A nanobody against a Pseudonocardiaceae STAS domain

The target was a STAS domain-containing protein from Pseudonocardiaceae, possibly one domain of a longer chain.

Target sequence: MTLYTKVEMDDDEATVTLTGYAGQEAVLTLDQLISAVALLPVRRLVFDLERLTALPSAGIRSLLMAHQTAGPGLRIEITGARGAVAETIQLSGFSGVSAPPIALVA

Starting nanobody: QVQLVESGGGLVQAGGSLRLSCAASGFTFGILAAAWYRQAPGKEREWVAAILVEYDVTRYADSVKGRFTISRDNAKNTVYLQMNSLKPEDTAVYYCNVGIAVSLYEFRQYWGQGTQVTVSA

Predicted structure:
Amino acid sequence: MTLYTKVEMDDDEATVTLTGYAGQEAVLTLDQLISAVALLPVRRLVFDLERLTALPSAGIRSLLMAHQTAGPGLRIEITGARGAVAETIQLSGFSGVSAPPIALVA
Amino acid sequence: QVQLVESGGGLVQAGGSLRLSCAASGFTFGILAAAWYRQAPGKEREWVAAILVEYDVTRYADSVKGRFTISRDNAKNTVYLQMNSLKPEDTAVYYCNVGIAVSLYEFRQYWGQGTQVTVSA
Repeated sequence: MTLYTKVEMDDDEATVTLTGYAGQEAVLTLDQLISAVALLPVRRLVFDLERLTALPSAGIRSLLMAHQTAGPGLRIEITGARGAVAETIQLSGFSGVSAPPIALVA
Repeated sequence: QVQLVESGGGLVQAGGSLRLSCAASGFTFGILAAAWYRQAPGKEREWVAAILVEYDVTRYADSVKGRFTISRDNAKNTVYLQMNSLKPEDTAVYYCNVGIAVSLYEFRQYWGQGTQVTVSA
């Protein structure tokens, strides 16, 4: 079971699609990906989690931290989380943050 | 210690071509992302091109699309900017900006010192 990542760019938007199952080793890969994509001259960065079946809580914290702490001129959004991933996001206690809401799939 | 060496600038006539290079050394992991910026006298620095290395995703400013190409050679840890159909408006100091994984957990950005490109009419 493996994490697959895809990066697509259109105009000033980047979309990072996460697919499959991420174990603990994939958290380091995710941290590096988040850092590298932040160098791109985009105003909107979307993490699409619709096809992501599992991600360790450390990886979810990395995404939430990026979402919450994005600098001026960059909006980081997280969409499509479902199942265990959505549950973990909810349990991570991101309520009360001033960042844009995370779009979960019901 | 990470070192960046920029080269390939110079004087060229309008319509000509130049290839800029940004070679990086002194690290264990690789270049993850890179960008080229330029700054003309009296103007703010502007972004020109970017590449996300692992995914081979490239992006260009509208003013250079179709004329400039960003690329890399992973074996040489070098990023390139091929500049074709040069115009006097392309005259500027060009800077590379590279993002490097210096360890498993550490990502750092580095800037080159700049190389002058002058395009005469």

The site combined a helical face (target L28, Q32, L33, S35, A36, V37, L39), a strand (T5, K6, V7, M9, D10) and loop residues D11, L40 and P41. Numbering runs sequentially along each chain, not by an antibody scheme. All structures and binding changes here were computed, not measured. Every swap was in the nanobody, and each candidate was built on and compared with the best design so far, the baseline.

1. Y55->A replaced a CDR2 tyrosine that hydrogen-bonded to target T5 and lay against T5, K6, V7 and L33. Predicted binding was greatly diminished, and the model found no reliable way to dock the mutant. A methyl group can neither make that bond nor cover the strand, which probably explains the loss.

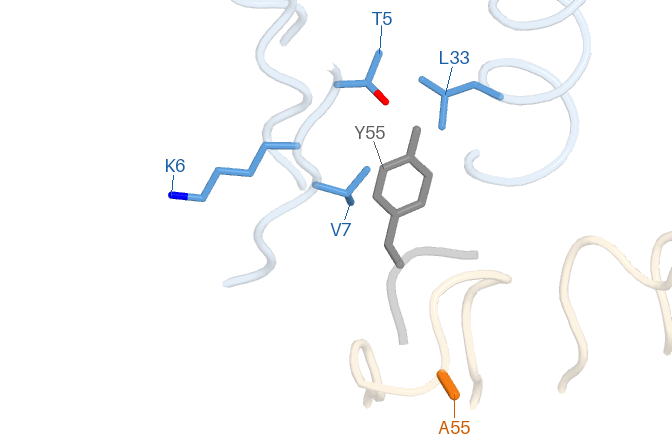
Y55->A overlaid on the baseline pose by target T5, K6, V7 and L33, with the old side chain gray, the new one orange and target residues blue. Each close-up shows one of several predicted models, with close polar atoms joined by dashes; some don't hold up in repeat predictions, and the text doesn't count them.

2. Y105->S removed a CDR3 ring that rested on target L28. The modelled interface was better than the starting one, and this became the baseline. Serine only grazed L28, and nanobody R59 lost its salt bridge to target D11. The contacts do not explain the gain, though neither interaction seemed essential.

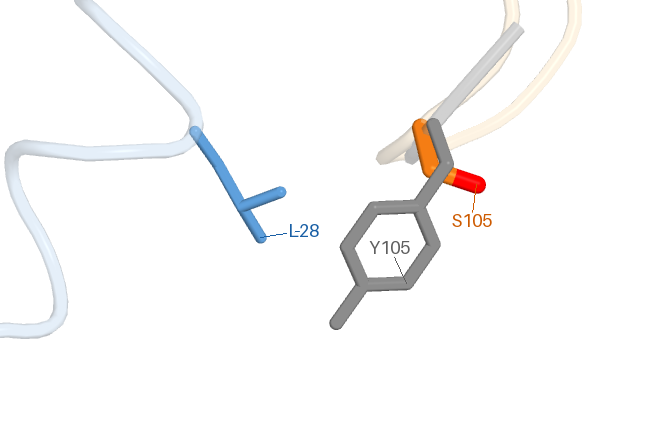
Y105->S beside target L28.

3. L52->E came with Y55->D. In CDR2, the leucine sat against target V7, A36, V37 and L40, while the tyrosine bonded to T5 and touched V7 and L33. The interaction was predicted to lose much of its strength, with no trustworthy pose. Burying carboxylates on this largely nonpolar surface is probably costly, though the two swaps could not be separated.

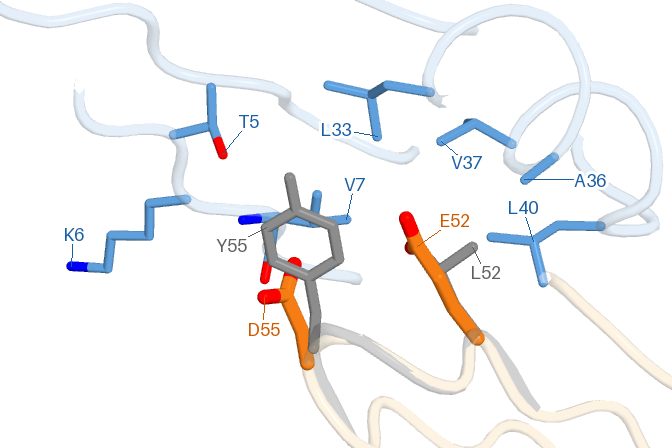
L52->E and Y55->D overlaid on the baseline pose near target T5, V7, L33, A36, V37 and L40.

4. Y55->H revisited the tyrosine bonded to target T5, and A101->L enlarged a CDR3 alanine that just brushed target Q32. Predicted binding was enhanced, and both were carried forward. Histidine kept the T5 bond and touched K6 and V7, but not L33, while leucine settled against Q32. Nanobody L104 gained target L28, whereas L52 lost target L40 and F107 lost target L39. Either the smaller polar ring or the added packing could have been responsible.

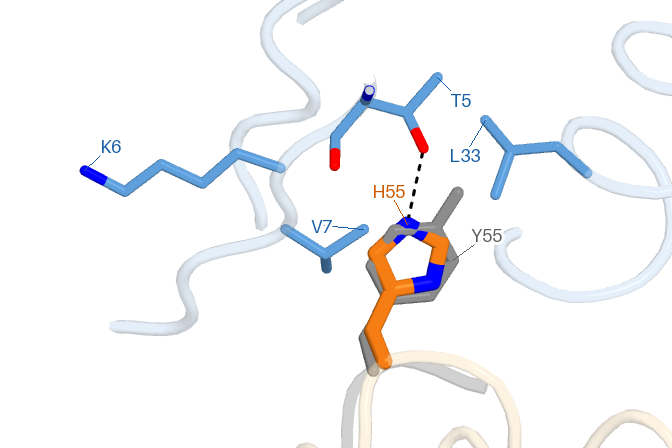
Y55->H with target T5, K6, V7 and L33.

5. H55->Y, I100->V and L101->Y altered the histidine at target T5, K6 and V7, a CDR3 isoleucine with no consistent partner, and the leucine on target Q32. The computed interface was far worse than the baseline's, and its geometry uncertain. Tyrosine had docked at 55 before, so suspicion fell more on the CDR3 swaps or the combination.

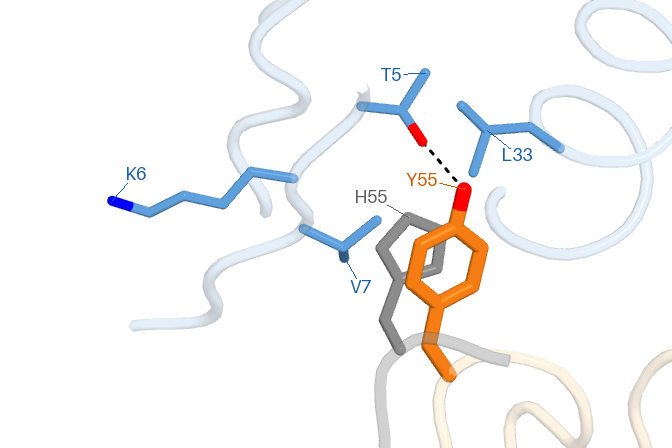
H55->Y with target T5, K6, V7 and L33.

6. L52->I exchanged the leucine lying on target V7, A36 and V37 for its isomer. The variant was predicted to interact much more weakly. Isoleucine held A36 and V37 and reached L40 but lost V7, while nanobody F107 regained target L39. Branching nearer the backbone probably spoiled the fit between helix and strand, so hydrophobicity alone seemed insufficient.

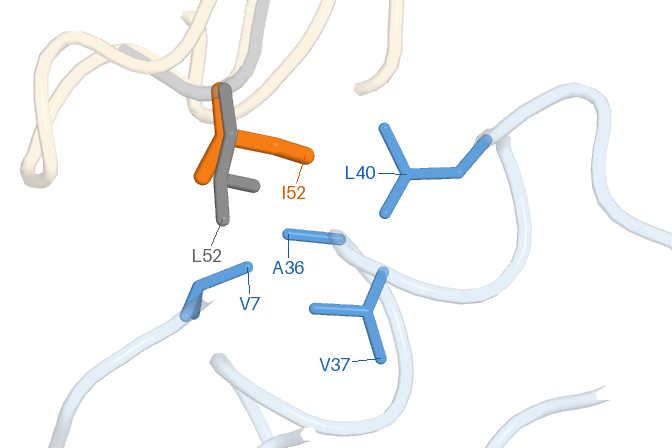
L52->I among target V7, A36, V37 and L40.

7. L104->I made the same exchange in CDR3, where leucine touched target L28 and hydrogen-bonded through its backbone to Q32. Predicted binding was essentially preserved, and the baseline stayed. Isoleucine kept L28 without the bond, suggesting that this end of the site was more forgiving.

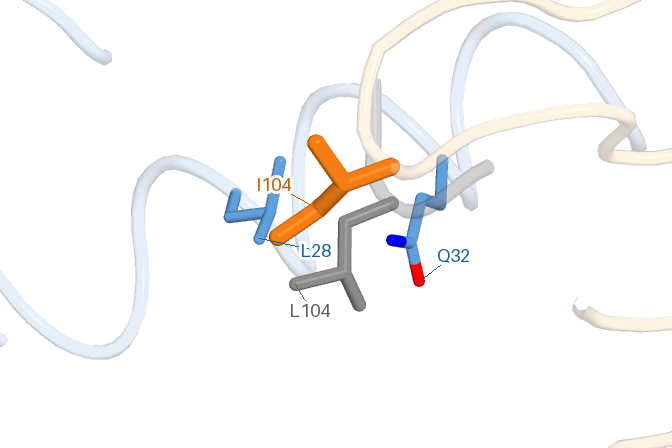
L104->I beside target L28 and Q32.

8. L52->M, L101->R and F107->Y changed the leucine on target V7, A36 and V37, the leucine on Q32, and a CDR3 phenylalanine on S35 and A36. The modelled interface was far poorer than the baseline's. Methionine kept the old partners and added L40, arginine stayed on Q32, and tyrosine bonded to the S35 backbone but left A36. Nanobody L32, A50 and L104 lost target A36, P41 and L28, respectively. The larger side chains may together have disturbed the seating.

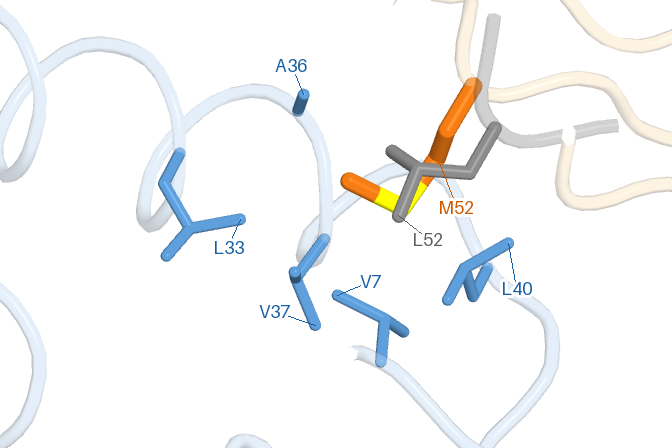
L52->M among target V7, L33, A36, V37 and L40.

9. F107->T shrank the residue covering target S35 and A36. The interaction was predicted to lose strength against the baseline. Threonine reached only S35, and nanobody V57 slipped off target V7. A small polar side chain probably could not cover the helix as the ring had.

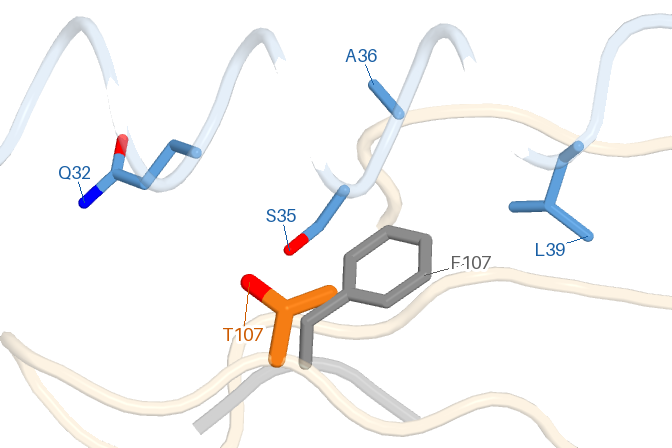
F107->T near target Q32, S35, A36 and L39.

10. A33->V enlarged a CDR1 alanine facing target A36 and L39. Predicted binding improved, and valine joined the baseline. It kept both partners, while nanobody F107 recovered target L39 and L104 let go of target L28. The extra methyl groups plausibly filled a little spare room against the helix.

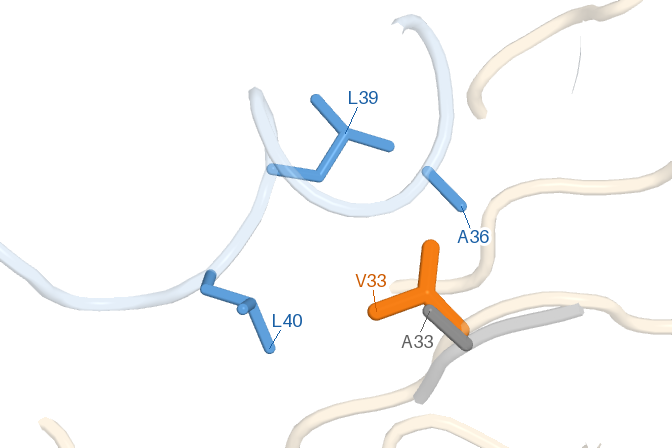
A33->V facing target A36, L39 and L40.

11. L52->V, R59->E and S105->F replaced the leucine on target V7, A36 and V37, a CDR2 arginine that lay on M9 and bonded to the backbones of D11 and P41, and the serine grazing L28. The computed interface was much worse, with no dependable pose. Valine shares isoleucine's early branching, and glutamate would face an acidic loop, so there was more than one plausible cause.

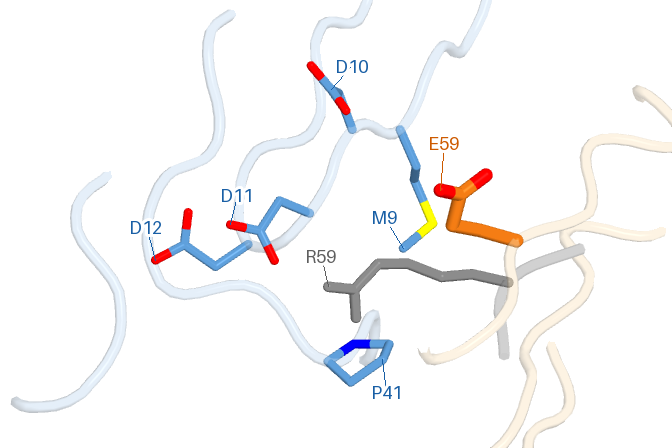
R59->E near target M9, D10, D11, D12 and P41.

12. R59->L and L101->K exchanged the arginine at target M9, D11 and P41 and the leucine on Q32. The variant was predicted to lose a great deal of strength and could not be placed reliably. Leucine cannot supply arginine's hydrogen bonds, and lysine added charge at a packing position; either could have mattered.

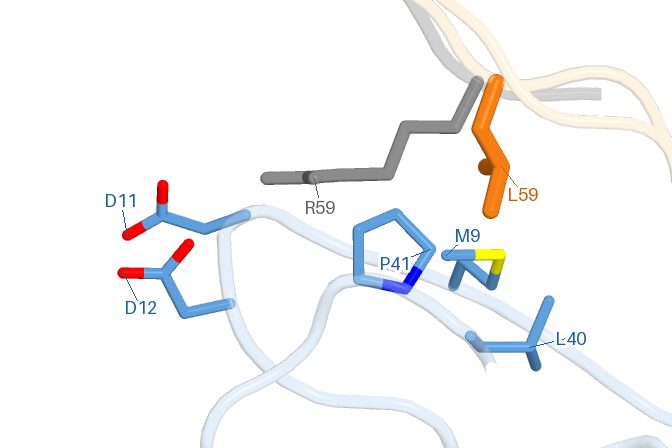
R59->L overlaid on the baseline pose near target M9, D11, D12, L40 and P41.

13. V57->K replaced a CDR2 valine resting on target V7 and M9. Predicted binding fell sharply, and no convincing complex emerged. A long, charged side chain was probably a poor match for these two nonpolar strand residues.

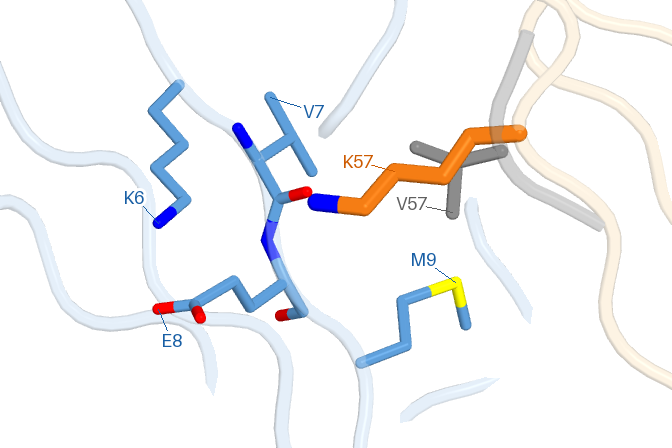
V57->K overlaid on the baseline pose along target K6, V7, E8 and M9.

14. H55->L, V57->F and G99->E changed the histidine bonded to target T5, the valine on V7 and M9, and a CDR3 glycine at the fringe of L39. The modelled interface was far worse than the baseline's, its arrangement unresolved. A lost hydrogen bond, crowding at the strand and a charge near L39 were all possible reasons.

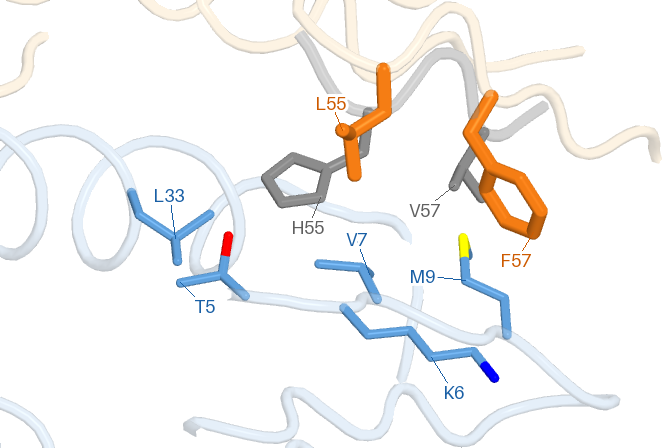
H55->L and V57->F overlaid on the baseline pose by target T5, K6, V7, M9 and L33.

15. V33->R replaced the valine on target A36 and L39. The interaction was predicted to weaken greatly, without a credible pose. Arginine was probably too long and too polar for a spot that had accommodated alanine and valine.

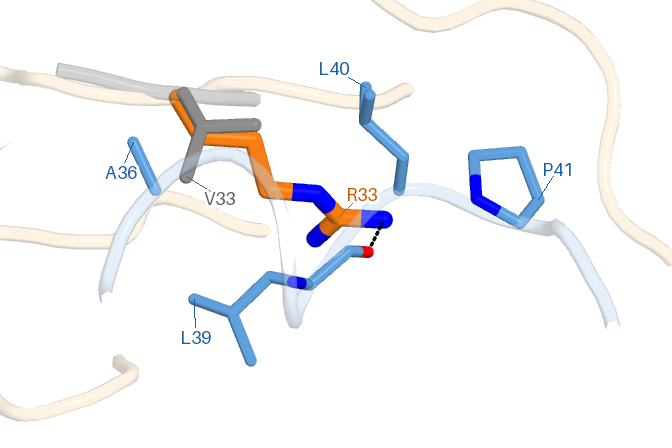
V33->R near target A36, L39, L40 and P41.

16. L32->A trimmed a CDR1 leucine on target A36, and L101->Y replaced the leucine on target Q32. Predicted binding was strongly diminished. Alanine hardly reached A36, while tyrosine lay on Q32 and bonded to the backbones of target D31 and Q32; nanobody R59 also regained its salt bridge to target D11. These polar gains apparently could not offset the lost packing, the bulkier ring, or both.

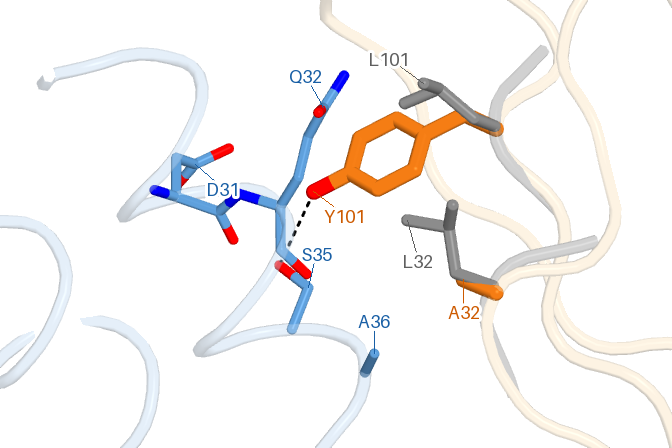
L101->Y and L32->A near target D31, Q32, S35 and A36.

17. A50->P, L104->P and Q109->E changed a CDR2 alanine on target P41, the leucine whose backbone bonded to Q32, and a CDR3 glutamine on L39. The computed interface was better than the baseline's, and all three were kept. Nanobody P50 touched target M9 as well as P41, P104 retained the backbone bond, and E109 stayed on L39. Added packing or stiffer loops may have helped, but no swap was tested alone.

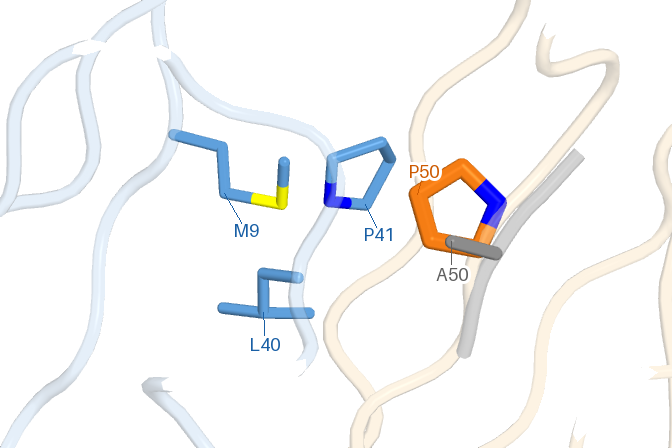
A50->P beside target M9, L40 and P41.

18. V33->L lengthened the valine on target A36 and L39. The variant was predicted to interact more weakly than the baseline. Leucine kept both partners and reached target L40 too, but probably overfilled the space that valine had suited.

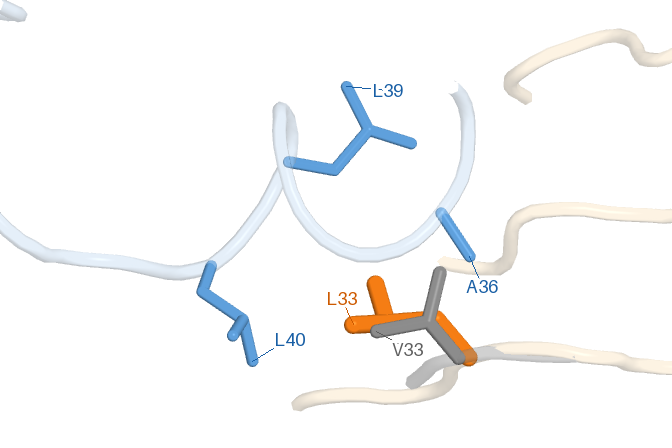
V33->L facing target A36, L39 and L40.

The best design was candidate 17, carrying A33->V, A50->P, Y55->H, A101->L, L104->P, Y105->S and Q109->E. Its interface was modelled with confidence, and its predicted binding was far better than at the start.

Final nanobody: QVQLVESGGGLVQAGGSLRLSCAASGFTFGILVAAWYRQAPGKEREWVAPILVEHDVTRYADSVKGRFTISRDNAKNTVYLQMNSLKPEDTAVYYCNVGILVSPSEFREYWGQGTQVTVSA

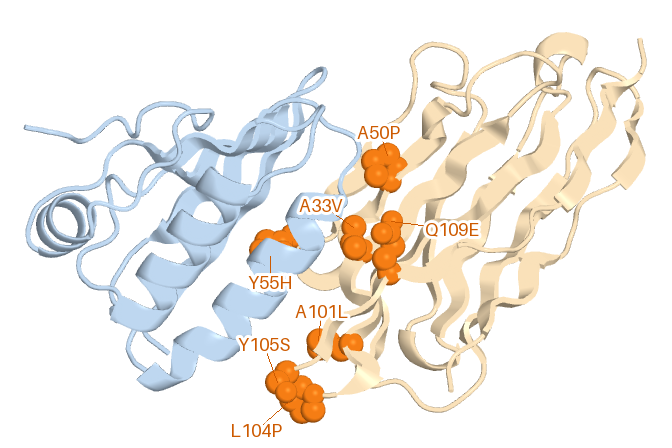
The final complex, with the target pale blue, the nanobody pale orange and side chains that differ from the start as orange spheres.

The predictions favored closely fitted nonpolar side chains at the center of the site: nanobody leucine at 52 on target V7, A36 and V37, valine at 33 on A36 and L39, and valine at 57 on V7 and M9. Along the helix, they preferred phenylalanine to threonine at nanobody 107, over target S35, A36 and L39. Leucines at nanobody 32 and 101 covered target Q32, and W47 and P50 met target P41, though none was tested alone.

At the edges, they favored a hydrogen-bonding ring at nanobody 55 for target T5 and, less certainly, arginine at 59 for the D11 backbone. Nanobody 104 tolerated several side chains, and serine did better than tyrosine at 105.

The predictions argued against charge on the nonpolar center, early branching at 52, going beyond valine's size at 33, and cutting the rings at 55 or 107 down to small residues. Extra hydrogen bonds or a salt bridge did not rescue designs whose packing had been disturbed.